# Nanobody swaps against holo-[acyl-carrier-protein] synthase

The target is holo-[acyl-carrier-protein] synthase from a Bacillota bacterium: MIHAGGLGVTFGIGVDVVDLPRIAKVLERFPQRFPERILSPREMDYCQRGRNFLGALAGRFAAKEAVMKALGVGLGQGISWQDIEILNENTGRPVVYLHGGLKTMAAKLGVGTILISISHGEVCAVAQALALRSGVGEI

The starting nanobody, numbered sequentially rather than by an antibody scheme: EVQLVESGGGLVQTGDSLRLSCAASGSIYGALWSAWFRQAPGKQRELVARVDKDGNLNYADFAKVRFTISRDTAKQTVYLQMSSLRPEDTAVYYCAVSDLVGNYWGQGTQVTVSS

In silico complex, binder last:
């Protein structure tokens, strides 16, 4: 087993940027199929309760992409969009929960906590993910 | 609806090269990734190579040295260049493409490598 540069606390980092007008066009054409593909039922409920469904959806999409990049994995390796669930604390802070095969894979890679941040404006949504090694930043 | 058509498979000898092509027709809504998978007799389908929307590449260990995935975005076509083929590469090779609304698979193309 080889861990090139793996002695620090950080396992990996990912970022993703999403164009809101492009997401809006897909959402308009596929108002059920697209969100249901990306969001878990709990995420759907959260996004529908807010004032900006488009922004919330795009932000979660970007966050899930960022998480996969931080882990160095992708869809079609036994991973679905719902294996990455982003729920909000009472403060509004987003928290990542891994499920299914992705949770198992992350554990095998030595990943513990994944931190994220999400922001969006009028033209884009941006999300960043920081994957930390097991035993660091846990709690 | 998106349809994928693979081509370039066939019967070849050990050491030969093949180039597989996968052409997508129809409208793609926010392309995410393109990939090649393979399934040998009696085995599960496995990833060969993937390229995502940002150009990041992912290869299976058996493919890292001998196979190259590439794409031509204008033609909506993805390629797999296979070199130094071995009998163990014998399989049905499937093209897969993903966008914001779906995952699409081709019907597969047979690659048979004789000793």
């Amino acid at each position: 087993m080889i861990h090139a540069g793996g002695l620090g606390v950080t396992f990996g980092i990912g970022v993703d940027v999403v164009d809101l007008p492009r997401i809006a066009k897909v959402l308009e054409r596929f108002p059920q199929r697209f969100p249901e593909r990306i969001l878990s039922p709990r995420e759907m409920d959260y996004c529908q309760r807010g004032r900006n469904f488009l922004g919330a959806l795009a932000g979660r999409f970007a966050a899930k992409e960022a998480v996969m990049k931080a882990l160095g994995v992708g869809l079609g390796q036994g991973i679905s969009w719902q294996d990455i669930e982003i729920l909000n604390e009472n403060t509004g802070r987003p928290v990542v929960y891994l499920h299914g095969g992705l949770k198992t894979m992350a554990a095998k890679l030595g990943v513990g906590t994944i931190l994220i941040s999400i922001s969006h404006g009028e033209v884009c949504a941006v999300a960043q993910a920081l994957a930390l090694r097991s035993g660091v930043g846990e709690i | 609806e998106v349809q994928l058509v693979e081509s370039g498979g066939g019967l070849v000898q050990t050491g030969d090269s093949l180039r597989l092509s996968c052409a997508a027709s129809g409208s793609i809504y926010g392309a995410l990734w393109s990939a090649w998978f393979r399934q040998a007799p009696g085995k599960q389908r496995e990833l060969v190579a993937r390229v995502d929307k940002d150009g990041n590449l992912n290869y299976a260990d058996f493919a890292k040295v001998r196979f190259t995935i590439s794409r031509d975005t204008a033609k909506q076509t993805v390629y797999l260049q296979m070199s130094s083929l071995r009998p163990e590469d014998t399989a049905v090779y499937y093209c897969a493409v993903s966008d914001l609304v779906g995952n699409y698979w081709g019907q597969g193309t047979q690659v048979t490598v004789s000793s």

However plausible they look, all structures and binding effects here are computed, not measured.

## 1. Does p.Leu100Phe/p.Gly102Trp improve recognition of the target?

No, predicted recognition is about the same, so the starting design remains the incumbent. In CDR3, Phe100 extends leucine's reach to the target's Arg22 and Ile23, while Trp102 lies against its Phe30 and Arg33. The binder's Tyr29, however, lets go of target Val26 and Arg29, perhaps cancelling the gain.

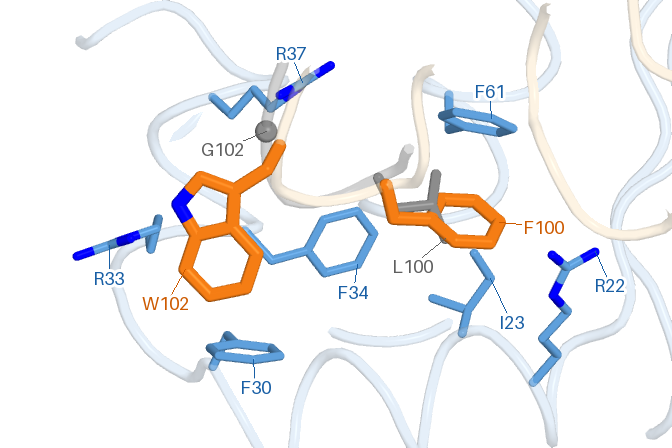
The p.Leu100Phe/p.Gly102Trp swaps near target Ile23, Phe30 and Arg33, with old side chains gray, new ones orange and target residues blue. In every panel, a dashed line is a polar contact in that particular model; the text follows the consensus of the predictions, so the two can differ.

## 2. Can you tell me whether p.Leu100Met/p.Asn103Asp damages the interface?

No, it likely benefits binding, and this variant becomes the incumbent. Flexible Met100 keeps leucine's hydrophobic contacts with the target's Val26, Phe34 and Phe61 and adds Ile23. Asp103 turns a hydrogen bond with the target's Arg37 into a salt bridge. Either swap could be responsible.

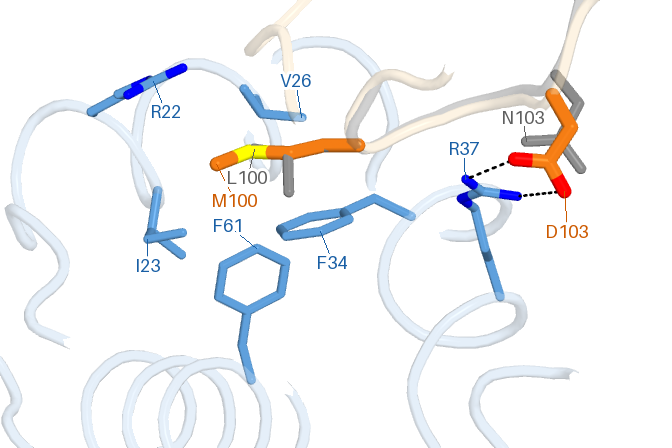
The p.Leu100Met/p.Asn103Asp swaps with target Ile23, Phe34 and Arg37.

## 3. Should I worry that p.Leu32Tyr/p.Val101Ser might wreck binding?

Yes, binding is predicted to worsen sharply. In CDR1, Tyr32 trades leucine's contact with target Trp81 for Glu65. Small, polar Ser101 still touches the target's Phe30 but loses valine's hold on Arg33 and Phe34. Both swaps plausibly spoil a hydrophobic fit.

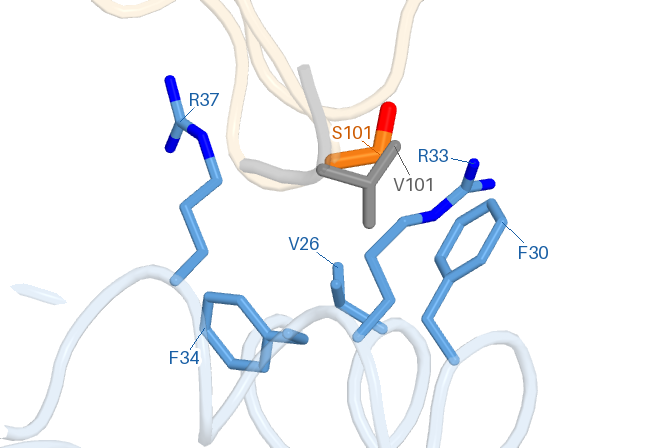
The p.Val101Ser swap with target Phe30, Arg33 and Phe34.

## 4. Does p.Lys53Arg/p.Met100Leu confer better recognition?

No, modelled recognition hardly changes, and the incumbent stays. In CDR2, Arg53 keeps lysine's salt bridge to the target's Asp16, adds one to Glu65 and rests on Phe61. Leu100 gives up target Ile23. Both conservative swaps seem tolerable, though their effects could offset each other.

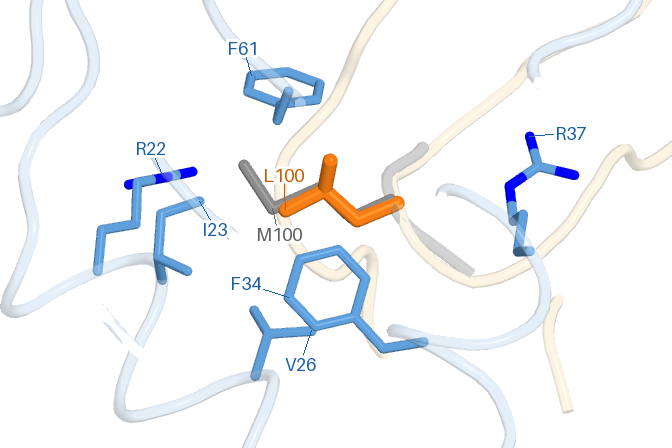
The p.Met100Leu swap with target Ile23, Val26 and Phe61.

## 5. Does p.Ala31Met harm the interface?

No, binding likely holds, but the swap is not kept. Ala31 in CDR1 only grazes the target's Arg22, and methionine finds no lasting partner. A new hydrogen bond from binder Arg50 to target Gln77 brings no evident benefit.

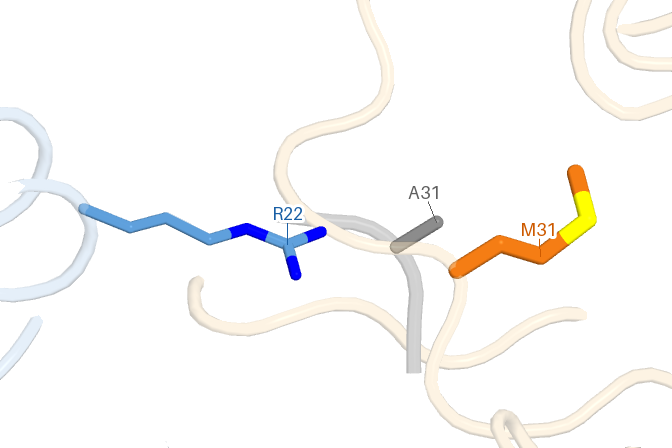
The p.Ala31Met swap with target Arg22.

## 6. I'm worried about p.Gly30Glu/p.Lys53Leu. Should I be?

Yes, predicted binding is far worse. Glu30 forms a salt bridge with the target's Arg22, which glycine hardly reached, but neutral Leu53 cannot pair with the target's Asp16. That lost charge pair may outweigh the new one, although replacing glycine could also strain CDR1.

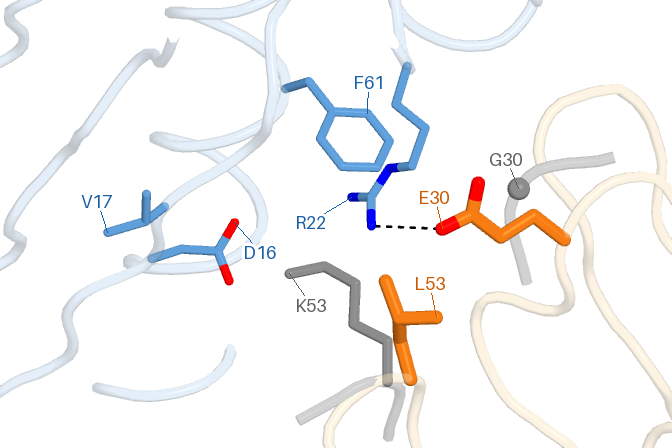
The p.Gly30Glu/p.Lys53Leu swaps with target Asp16 and Arg22.

## 7. Is recognition improved by p.Asp54Phe/p.Met100Leu?

No, computed recognition falls steeply. Phe54 merely leans on the target's Lys69, where aspartate made a salt bridge, and the binder's neighboring Lys53 loses target Asp16. Leu100 again misses target Ile23, but it was tolerated in variant 4, so suspicion falls on the disrupted CDR2 charges.

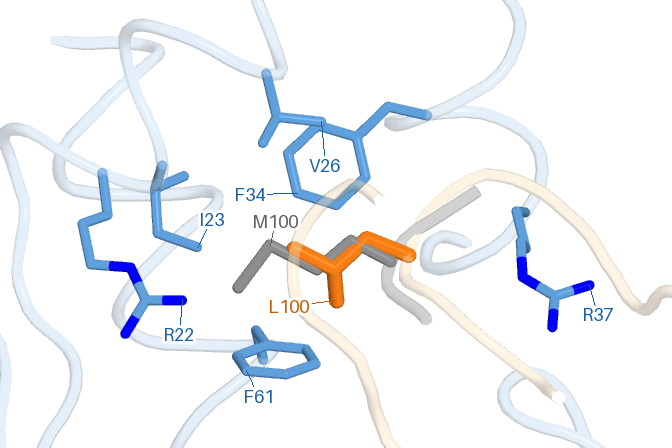
The p.Met100Leu swap with target Ile23, Phe34 and Phe61.

## 8. Would p.Ala31Phe/p.Trp33Met damage the interface?

No, binding likely benefits, and both swaps join the incumbent. Phe31 makes no stable target contact, Met33 sits against the target's Leu75 as tryptophan did, and binder Ser98 loses its hydrogen bond to target Arg37. These contacts do not explain the improvement.

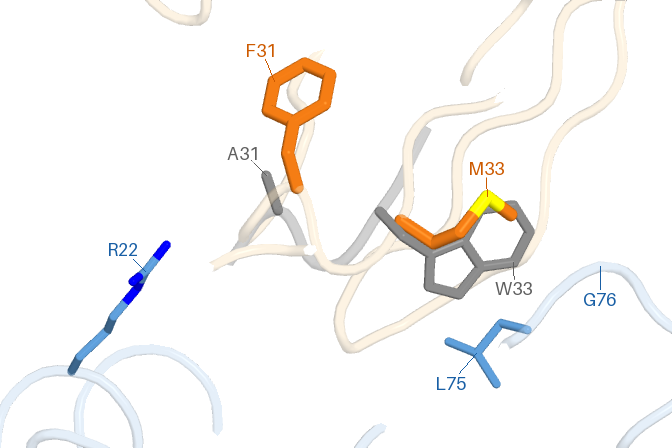
The p.Ala31Phe/p.Trp33Met swaps with target Arg22, Leu75 and Gly76.

## 9. Is there reason to fear p.Leu32Tyr/p.Met33Trp?

Yes, binding is expected to suffer badly. Tyr32 keeps leucine's contacts with the target's Phe61, Leu75 and Trp81 and adds a hydrogen bond to Glu65, while Trp33 touches target Leu75 and Gly76. The added contacts offer no explanation. Both Tyr32 variants fare very poorly, however, hinting that this spot prefers a smaller, nonpolar side chain.

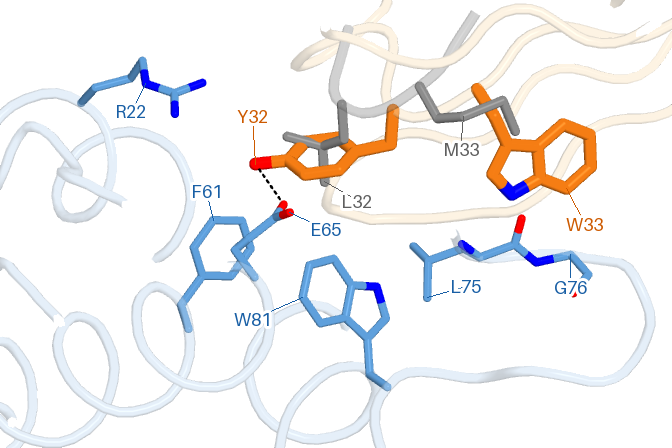
The p.Leu32Tyr/p.Met33Trp swaps with target Phe61, Glu65, Leu75 and Trp81.

## 10. Does p.Asn56Trp/p.Met100Ile give better recognition?

No, predicted recognition worsens. Trp56 in CDR2 settles against the target's Lys69, which asparagine only brushed, but Ile100 loses target Ile23 and Phe61. Leucine, methionine and phenylalanine all reach Phe61, so isoleucine's branching near the backbone may suit this patch less well.

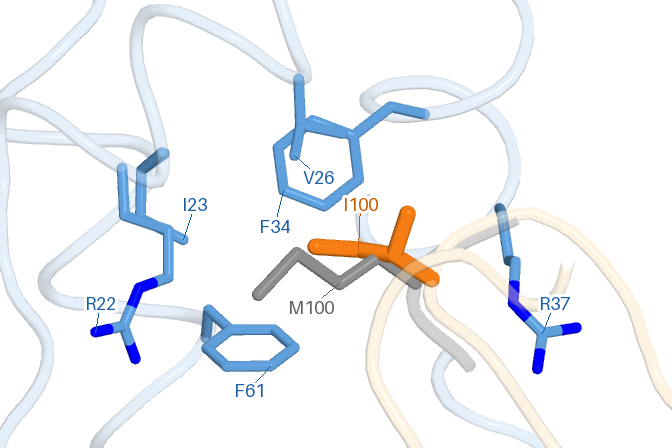
The p.Met100Ile swap with target Ile23, Val26, Phe34 and Phe61.

## 11. Could you tell me whether p.Met100Lys/p.Val101Ile hurts the interface?

Yes, binding likely suffers greatly. The variant has no reliable modelled pose, so its contacts are unknown. Met100 and Val101 covered the target's hydrophobic patch around Phe34, and burying a lysine there, near several arginines, would presumably be costly. A contribution from the larger Ile101 cannot be excluded.

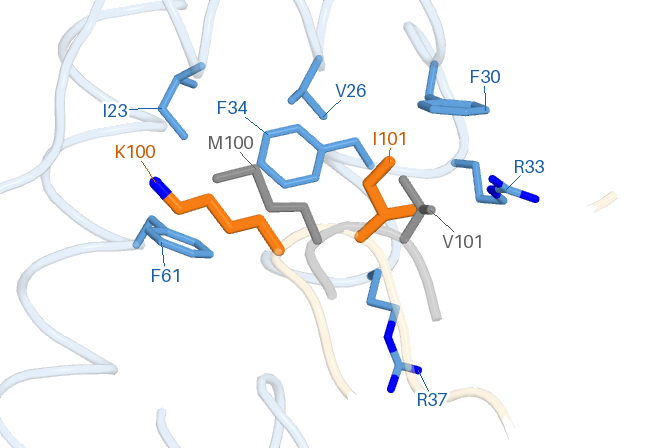
The p.Met100Lys/p.Val101Ile swaps with target Phe30, Phe34, Arg37 and Phe61.

## 12. Should p.Lys53Trp/p.Gly102Tyr worry me?

Yes, predicted binding drops sharply. Trp53 lies against the target's Arg22 and Phe61 but forfeits lysine's salt bridge to Asp16, hydrogen bond to the Val17 backbone and contact with Glu65. Tyr102 keeps the backbone bond to target Arg37 and adds contact with Arg33. Since variant 1 tolerated a ring at 102, the lost charge is the likelier cause.

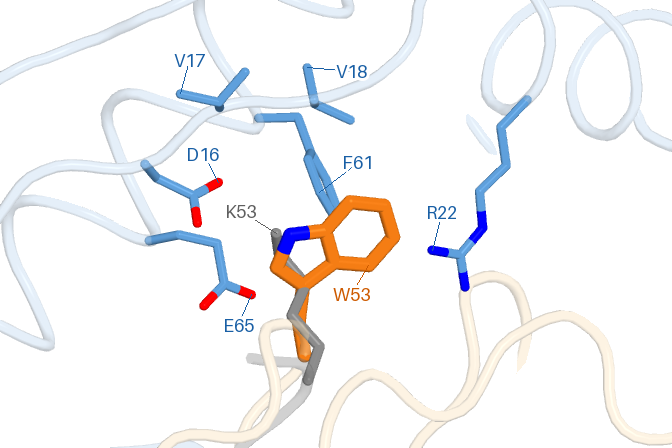
The p.Lys53Trp swap with target Asp16, Val17, Arg22 and Glu65.

## 13. Does p.Arg50Glu improve recognition?

Yes, modelled recognition improves, making this the incumbent. Arg50 in CDR2 hydrogen-bonded to the target's Gln77, whereas Glu50 nestles against Gly74 and bonds to the Gly76 backbone. Glycines leave a loop's backbone accessible, which probably suits a carboxylate able to reach it. This swap comes alone, so it earns the credit.

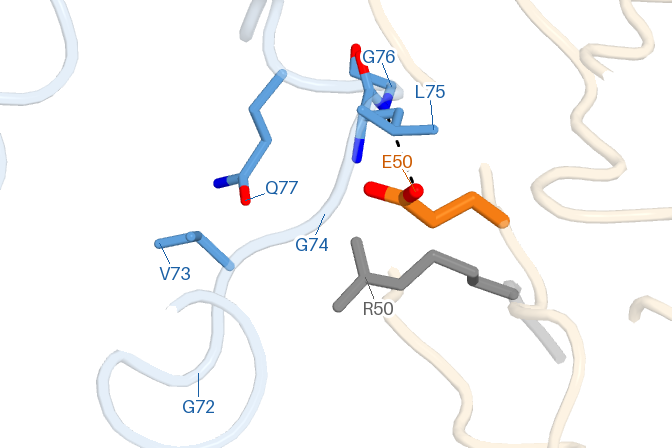
The p.Arg50Glu swap with target Gly74, Gly76 and Gln77.

## 14. Is the interface damaged by p.Asn56Asp/p.Ser98Gln?

Yes, binding likely suffers. Asp56 loses asparagine's faint contact with the target's Lys69 despite its complementary charge. In CDR3, Gln98 presses on target Leu75, which serine only skimmed. The binder's Glu50 meanwhile loses target Gly74 and Gly76, so the longer glutamine may be disturbing the fit to that loop.

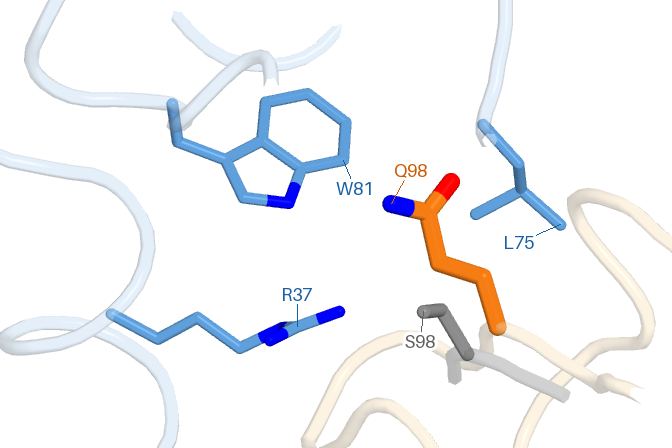
The p.Ser98Gln swap with target Arg37, Leu75 and Trp81.

## 15. Might p.Glu50Asp/p.Asp54Leu wreck binding?

Yes, binding is predicted to be much weaker. Asp50 keeps the charge but loses the target's Gly74 and Gly76, apparently being too short. Leu54 gives up the salt bridge to target Lys69, echoing variant 7. The two losses cannot be weighed separately.

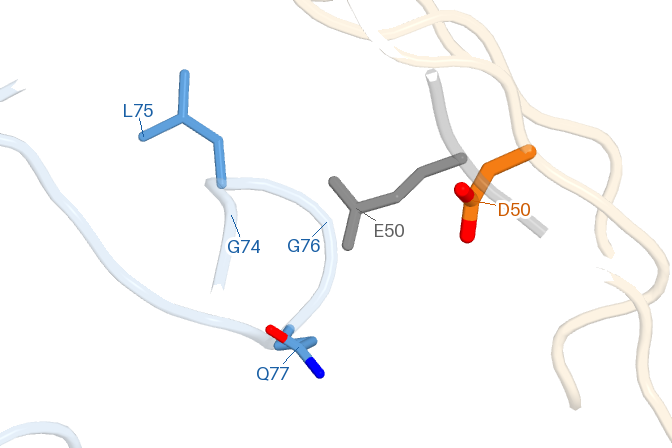
The p.Glu50Asp swap with target Gly74, Leu75 and Gly76.

## 16. Does p.Ile28Pro confer improved recognition?

No, predicted recognition is essentially unaffected, and the incumbent stands. Neither residue at this CDR1 position holds on to the target. Elsewhere, new hydrogen bonds to the target's Arg22 and Gln77 may balance lost packing against its Glu65 and Arg33.

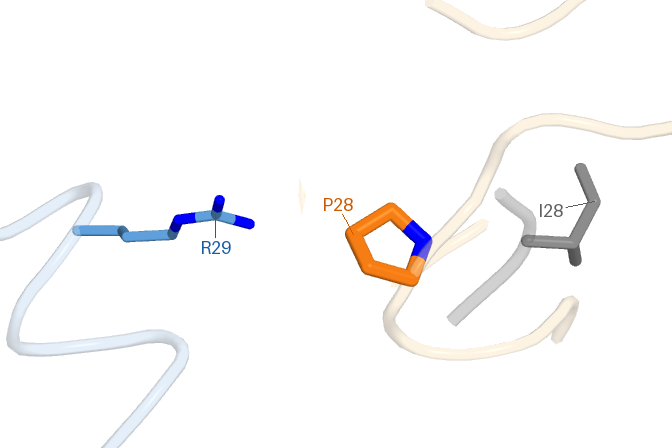
The p.Ile28Pro swap with target Arg29, the old binder overlaid on the new pose.

## What this target wants

The best design is variant 13, carrying p.Ala31Phe/p.Trp33Met/p.Arg50Glu/p.Leu100Met/p.Asn103Asp. It has a confidently modelled interface and is predicted to bind far better than the start.

Its sequence: EVQLVESGGGLVQTGDSLRLSCAASGSIYGFLMSAWFRQAPGKQRELVAEVDKDGNLNYADFAKVRFTISRDTAKQTVYLQMSSLRPEDTAVYYCAVSDMVGDYWGQGTQVTVSS

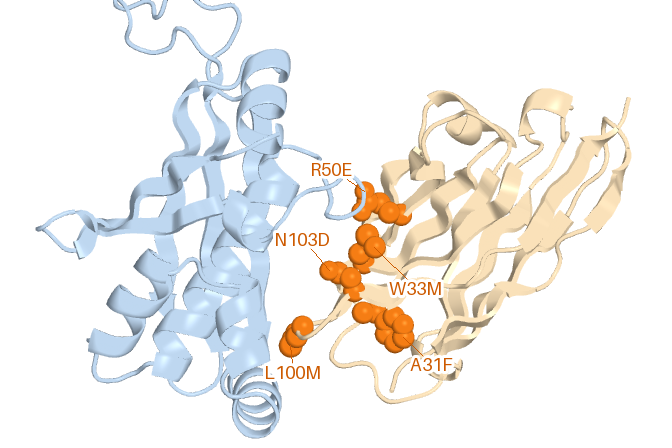
The final complex, with the target pale blue, the binder pale orange and side chains that differ from the start as orange spheres.

The predictions favor hydrophobic CDR3 side chains against the target's helices: methionine or leucine at 100 for target Val26, Phe34 and Phe61, and valine at 101 for Phe30 and Phe34. The binder's backbone at 99, 100 and 102 holds the target's Arg37, joined by an acidic side chain at 103. In CDR1, the favored design sets Tyr29 on target Val26 and Phe30, Leu32 on Phe61 and Trp81, and Met33 on Leu75.

In CDR2, they favor a positive charge at 53 for target Asp16, aspartate at 54 for Lys69, and glutamate at 50 for the backbone of the loop around Gly76.

They argue against hydrophobic residues at 53 or 54, tyrosine at 32, aspartate at 50, lysine or isoleucine at 100, and serine at 101, though each was seen only alongside another swap. Extra contacts alone promise little, especially when they cost an existing charge pair.